Biochemist: This site on thioredoxin H-type from Morella rubra mixes an exposed tryptophan and other nonpolar side chains with several carboxylates. How does a nanobody cover the greasy parts while satisfying the charged ones?

The target: MGVIVVSTEKAWKEQLQRAKSAKTPTLVEFFCHSWGSASSDAVPVVAELASKYADATFLKVNLDVDVLMAVAEEWAVTATPSFFFLKEGNIVAKVAGSEATKLREAADKHLLVPGISRRYNVIRSHN

The starting nanobody: QVQLVESGGGSVQAGGSLRLSCAASGYTSRIRSMGWFRQAPGKEREGVAALFVKGTFTYYADSVKGRFTVSLDNAKNTVYLQMNSLKPEDTALYYCAAKLSSKDRDNPDSGELYWGQGTQVTVSA

Co-folded model of the target and the binder:
Amino acid sequence: MGVIVVSTEKAWKEQLQRAKSAKTPTLVEFFCHSWGSASSDAVPVVAELASKYADATFLKVNLDVDVLMAVAEEWAVTATPSFFFLKEGNIVAKVAGSEATKLREAADKHLLVPGISRRYNVIRSHN
Amino acid sequence: QVQLVESGGGSVQAGGSLRLSCAASGYTSRIRSMGWFRQAPGKEREGVAALFVKGTFTYYADSVKGRFTVSLDNAKNTVYLQMNSLKPEDTALYYCAAKLSSKDRDNPDSGELYWGQGTQVTVSA
């Protein structure tokens, strides 16, 4: 599985910078380890997506850590789980809750690495 | 040193409602989050619902989402669990829990969980 659990501020900063520099599409999930890490319906869906989109970065951010809670508050998170899709450090989509259909649809749109699908980026490929 | 006292458990028919209360005393200024776990016979203890004292974050298990609501009265240091549309599957011993802030920067997830004694909820078909 390519899911990275982030439990420190250092890991958070390093993973975001790595994904931004590599321009890899990124899924960020906010979760609370102490309260419900073992039983979310999202867990198998995220594992499926991490396998399908092996070149994307998958981060699972633990809100038991205060500085990571502050990040979630800045991103207007009010419930867990919450999912954010990032490209080059920018939020491009949000999915609240663990609804598998919505999560898969957003992943199919936002986690494709350029050059795997040949449909839209022909002009960008010329440059 | 945090003490948690639950109340409000009991028996109800399916479709009914109950409200659990958990009053906290002791080092309450250090409470970071409060919430509820449950354990049915023969099953592992599972998280049900929680909230963070600072901010507006909540957690709900998928099995209770839309039926249960967790809330906090800060003035009384009391967390509540409103349980609506109860099902026989909700039958369990319900525990209040509180997590204190950790001062250990090298192990920030090390804050202690404190537990109440549990209150029984029984839902008959």

Structural biologist: Every structure here is computed, and every verdict on binding comes from a prediction rather than a measurement. Numbering runs sequentially along each chain, not by an antibody scheme. Mutations are always in the binder, and each variant is compared with the baseline, the best design so far.

Biochemist: What does Y59N in CDR2 do?

Structural biologist: Predicted binding is sharply reduced. The tyrosine lies against target W35 and G36, whereas asparagine hydrogen-bonds to target T80 instead. Binder D62 also loses its hydrogen bond to the target's D41 backbone. A new polar contact apparently cannot replace the ring's broad surface.

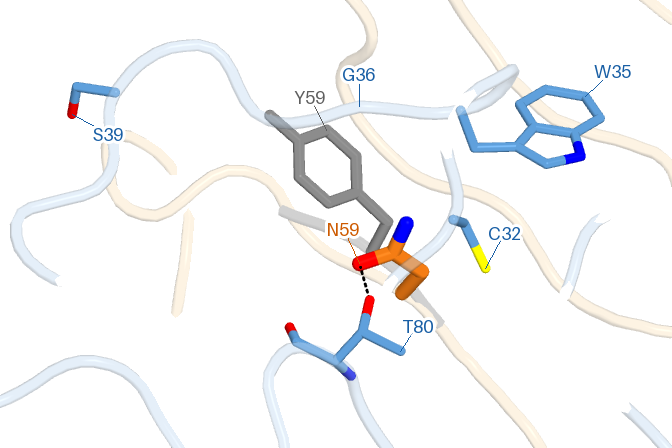
Y59N near target W35, G36 and T80, with the old side chain gray, the new one orange and target residues blue. Dashes in these pictures mark polar contacts in a single prediction; only those that persist from model to model count as bonds in the text.

Biochemist: And M34F in CDR1?

Structural biologist: It is a poorer predicted binder. Both side chains only graze target W35, so the contacts don't explain the loss.

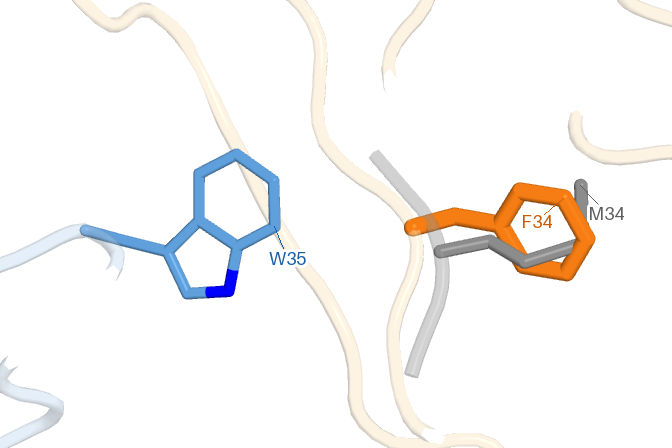
M34F beside target W35.

Biochemist: What about R32G, in the same loop?

Structural biologist: Predicted affinity is lower. The arginine hydrogen-bonds to the backbone of target L63 and D64 and forms a salt bridge with D66. Glycine keeps none of this, and the bond from binder D62 to target D41 goes too. A long, positive hydrogen-bond donor seems well suited to this acidic stretch.

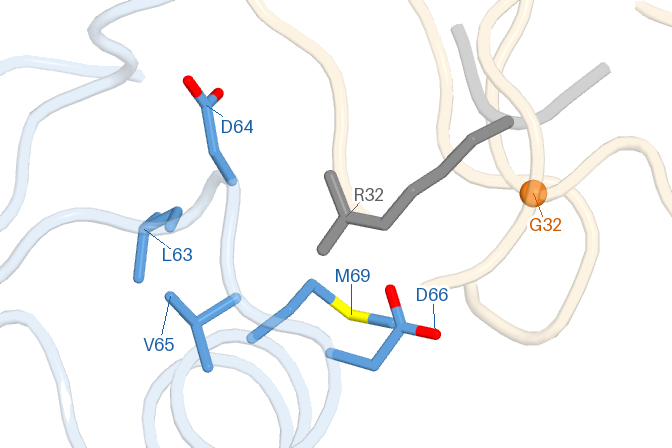
R32G near target L63, D64 and D66.

Biochemist: How does K54F in CDR2 fare?

Structural biologist: It comes out behind in the prediction. Either residue only brushes target E73, but binder R32 loses some contact with target L63 and D64. Removing a positive charge near a glutamate may also cost something.

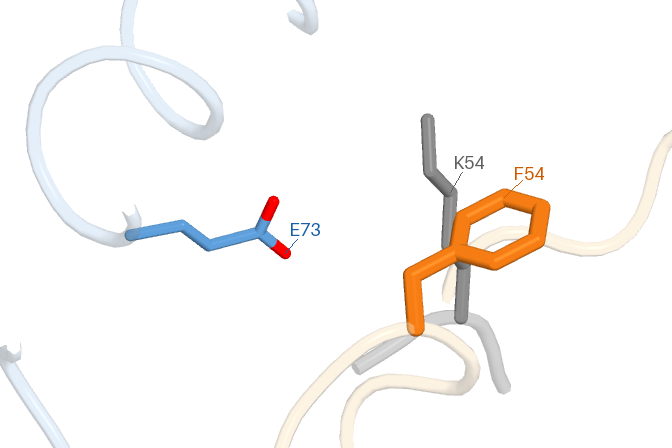
K54F beside target E73.

Biochemist: And P108F in CDR3?

Structural biologist: Predicted binding is essentially unchanged. Proline rests on target V65 and phenylalanine finds no lasting partner, which suggests that contact is dispensable.

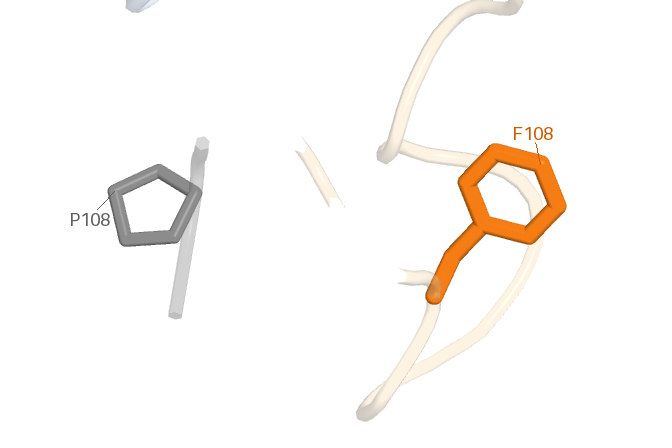
P108F, with the old binder laid onto the new pose and no target residue close enough to draw.

Biochemist: What happens with K99R, also in CDR3?

Structural biologist: That variant is a poorer predicted binder. Lysine hydrogen-bonds to target S34, while arginine merely skims S34 and D64. The charge is the same, so the geometry of the donor probably matters.

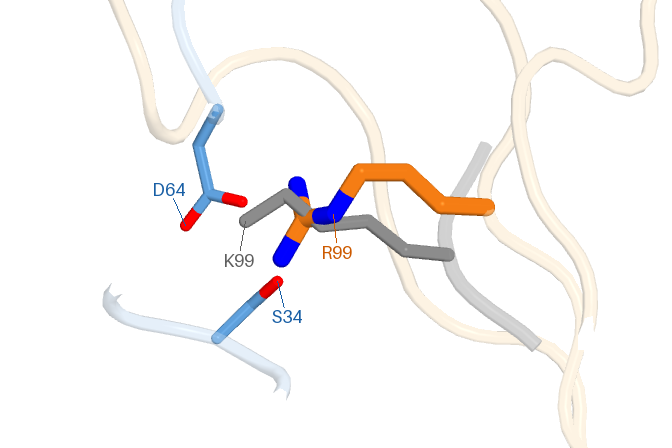
K99R near target S34 and D64.

Biochemist: And A50V in CDR2?

Structural biologist: Predicted affinity is much lower. Both residues touch target W35, but with valine, binder F57 shifts from target A72 and E73 toward C32, A79 and T80, and binder D62 loses its bond to target D41. I infer that there is little spare room beside the tryptophan.

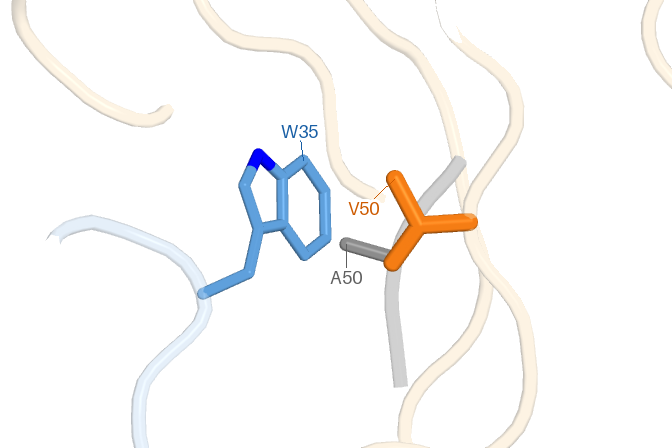
A50V against target W35.

Biochemist: What does G55K in CDR2 do?

Structural biologist: Predicted binding is improved, and this becomes the baseline. Glycine had no steady partner. Lysine lies along target M69 and E73 and forms a salt bridge with the glutamate, so both its hydrocarbon stem and its charge plausibly help.

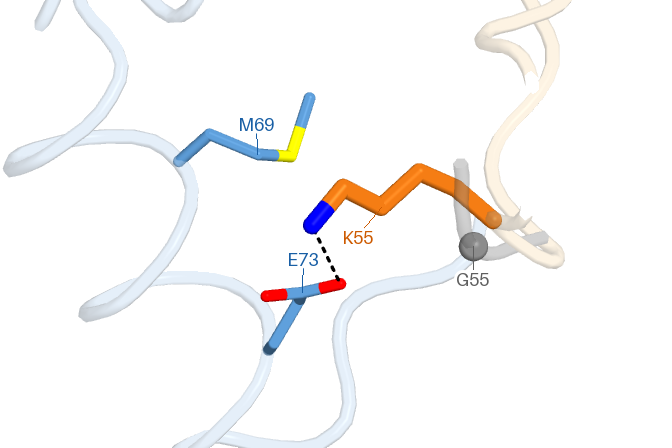
G55K near target M69 and E73.

Biochemist: What about F52L in CDR2 together with P108L?

Structural biologist: The pair falls far behind in the prediction. F52 spans target C32, W35 and M69, but leucine reaches only M69, and L108 hardly meets target V65. Since phenylalanine was tolerated at 108, I suspect the lost ring at 52, though neither leucine is tested alone.

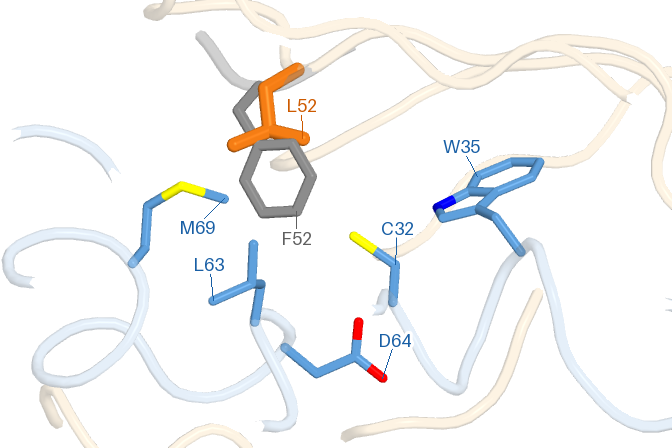
F52L near target C32, W35 and M69.

Biochemist: And F57I in CDR2?

Structural biologist: It is a better predicted binder and joins K55 in the baseline. Isoleucine keeps target L63, M69, V77 and T78 while giving up C32, A79 and T80, and binder Y59 now reaches target C32. A compact hydrophobic side chain may fit this patch better and let its neighbour settle.

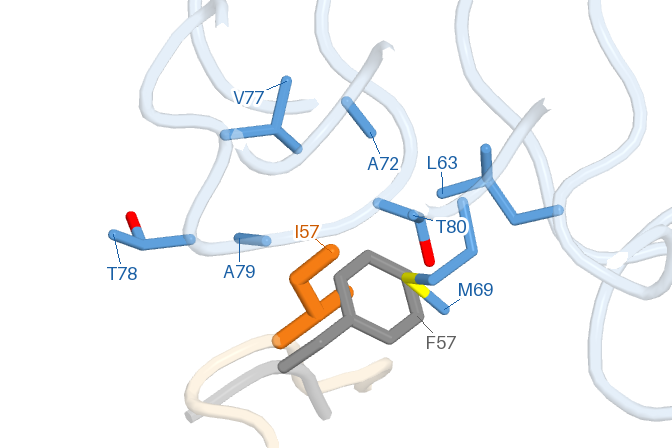
F57I among target L63, M69, V77 and T78.

Biochemist: How about K55N with S101K in CDR3?

Structural biologist: They come out ahead in the prediction, and both are carried forward. N55 hydrogen-bonds to target E73, and the salt bridge passes to binder K54. Binder F52 gains target L63 and framework K65 bonds to target S98, while binder I57 loses target M69. Position 101 has no steady contact before or after. Two polar partners for E73 could explain the gain, but the mutations' effects can't be separated.

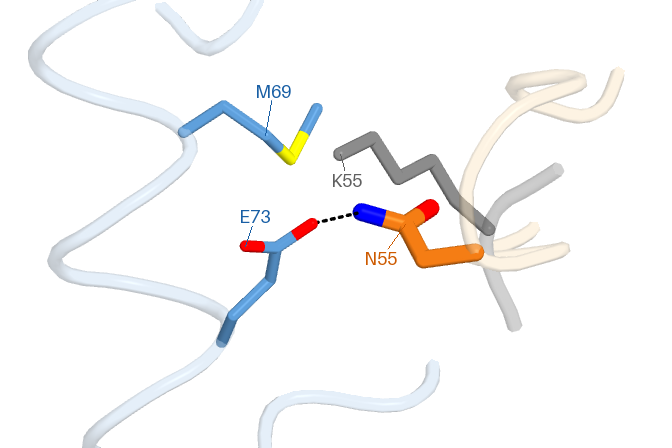
K55N near target M69 and E73.

Biochemist: And S33Y in CDR1 with T58I in CDR2?

Structural biologist: Predicted binding is greatly reduced. Tyrosine gives up serine's hydrogen bond to target W35, though it touches C32 and W35 and bonds to the L63 and D64 backbone. I58 keeps the backbone pairing with target T78 and T80 but loses a further hydrogen bond to T80. Binder F52 and Y59 both leave target C32, and the K54 salt bridge breaks. The tyrosine may crowd them, but either mutation could be responsible.

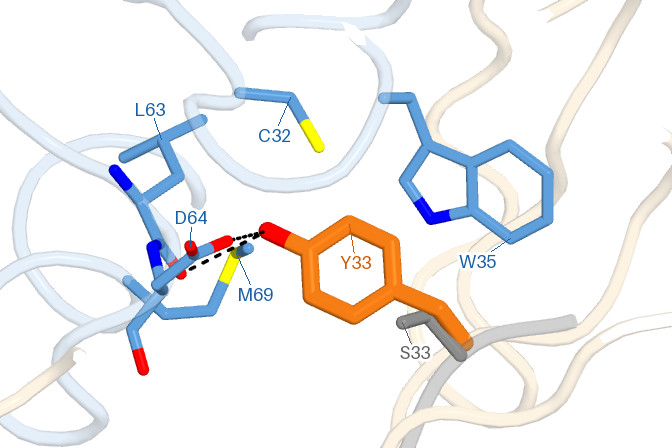
S33Y near target C32, W35, L63 and D64.

Biochemist: What does N107D in CDR3 do?

Structural biologist: Predicted affinity stays about level, so the baseline stands. Neither residue engages the target, and binder N55 loses some contact with target E73 at no evident cost.

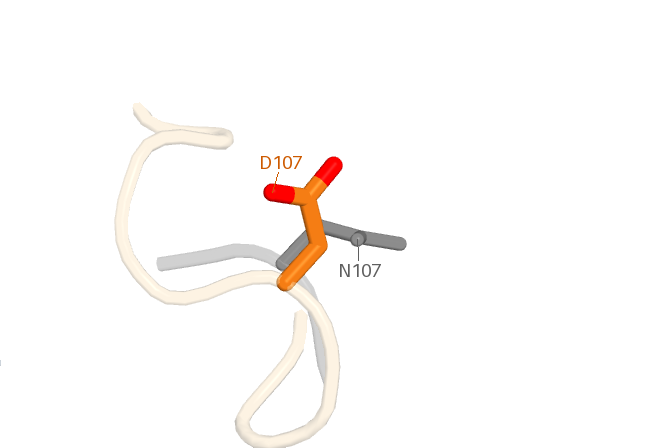
N107D, with no target residue close enough to draw.

Biochemist: And R32G combined with N55G?

Structural biologist: This is a much poorer predicted binder. The arginine's bonds to target L63, D64 and D66 vanish, as does the asparagine's to E73. Binder K65 also loses target S98. New contacts from binder I57 to target M69 and from binder R105 to target E9 don't compensate. R32G was harmful alone on an earlier baseline, and N55G probably adds to that.

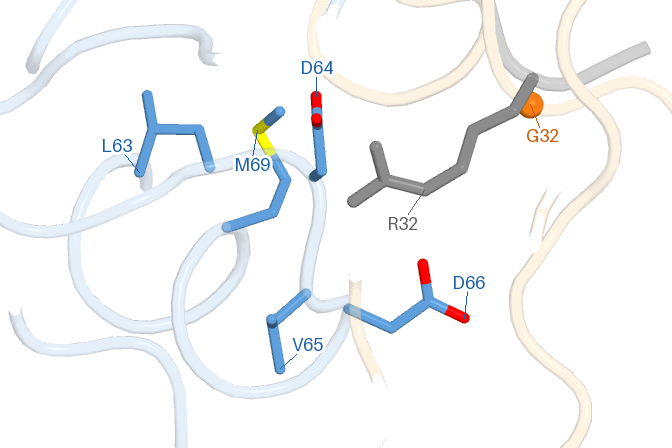
R32G near target L63, D64 and D66.

Biochemist: What about S29D in CDR1?

Structural biologist: The prediction shows no real change in binding, and it is not kept. Binder K99 picks up contact with target D64, but position 29 stays off the interface, presumably why the charge is tolerated.

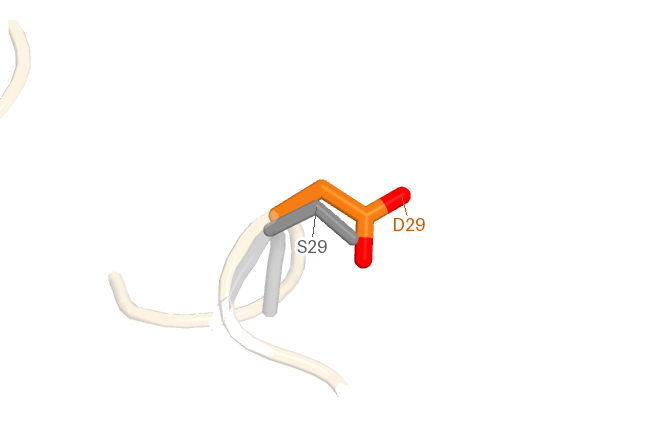
S29D, with no target residue near enough to show.

Biochemist: And G35A in CDR1 with A50L?

Structural biologist: Predicted affinity is far lower. Binder A35 now presses on target W35, and L50 touches both C32 and W35. Binder Y59 loses the tryptophan and meets target A38, while the bond from binder D62 to target D41 disappears. As with A50V, added bulk seems to disturb the fit, although the two mutations' shares are unknown.

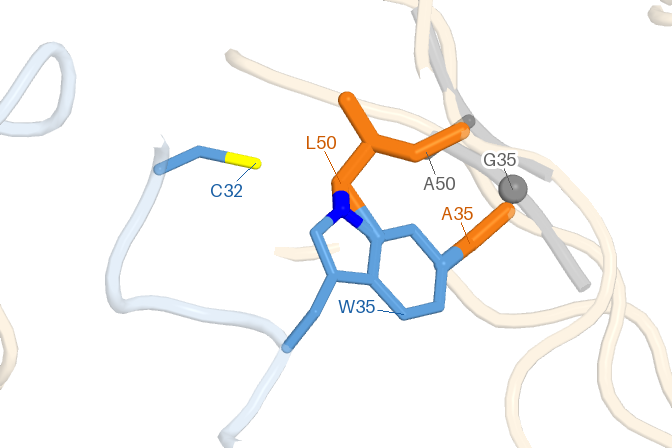
A50L and G35A near target C32 and W35.

Biochemist: What happens with I57S?

Structural biologist: It lands far behind in the prediction. Isoleucine sits against target V77, T78 and A79 in this baseline. With serine the complex has no reliable modelled arrangement, so I can't describe new contacts. A small polar residue probably leaves that patch poorly covered.

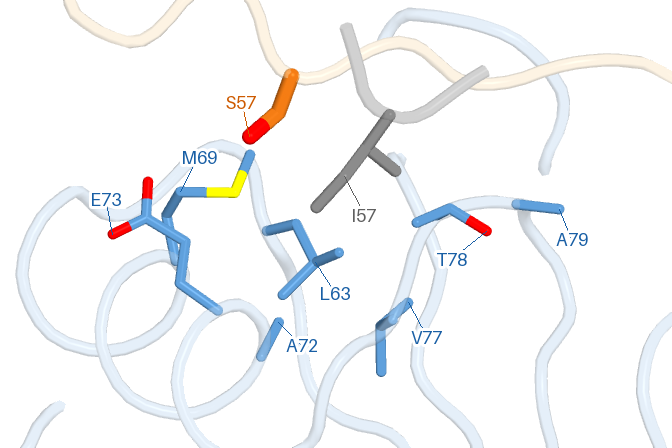
I57S near target V77, T78 and A79.

Biochemist: Which design is best overall?

Structural biologist: The one carrying G55N, F57I and S101K relative to the start. It is a far better predicted binder, and its interface is modelled with confidence.

Its sequence: QVQLVESGGGSVQAGGSLRLSCAASGYTSRIRSMGWFRQAPGKEREGVAALFVKNTITYYADSVKGRFTVSLDNAKNTVYLQMNSLKPEDTALYYCAAKLKSKDRDNPDSGELYWGQGTQVTVSA

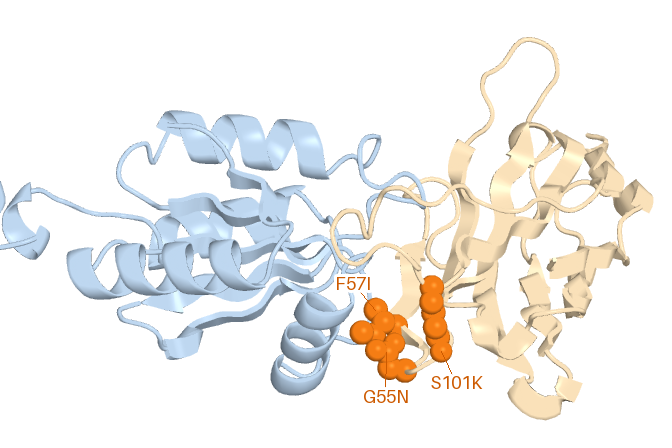
The whole final complex, with the target pale blue, the binder pale orange and side chains that differ from the start as orange spheres.

Biochemist: So what does this target want from a binder?

Structural biologist: The predictions favor a close-fitting pocket for target W35, lined by binder S33, F37, A50, Y59 and A97. They favor keeping the aromatic at 59, probably the one at 52, and a small residue at 50. Position 57 does best with hydrophobic isoleucine against target V77 to A79, next to the backbone pairing of binder T58 with target T78 and T80.

Around that core, they favor positive charges and hydrogen-bond donors: binder R32 for target L63, D64 and D66, binder K54 and N55 for target E73, and lysine rather than arginine at 99 for target S34. Binder positions 29, 107 and 108 each tolerate the single mutation tried. The changes to avoid, by these predictions, are adding bulk around the tryptophan, swapping the nonpolar surfaces at 57 or 59 for small polar residues, and stripping the target's carboxylates of their partners.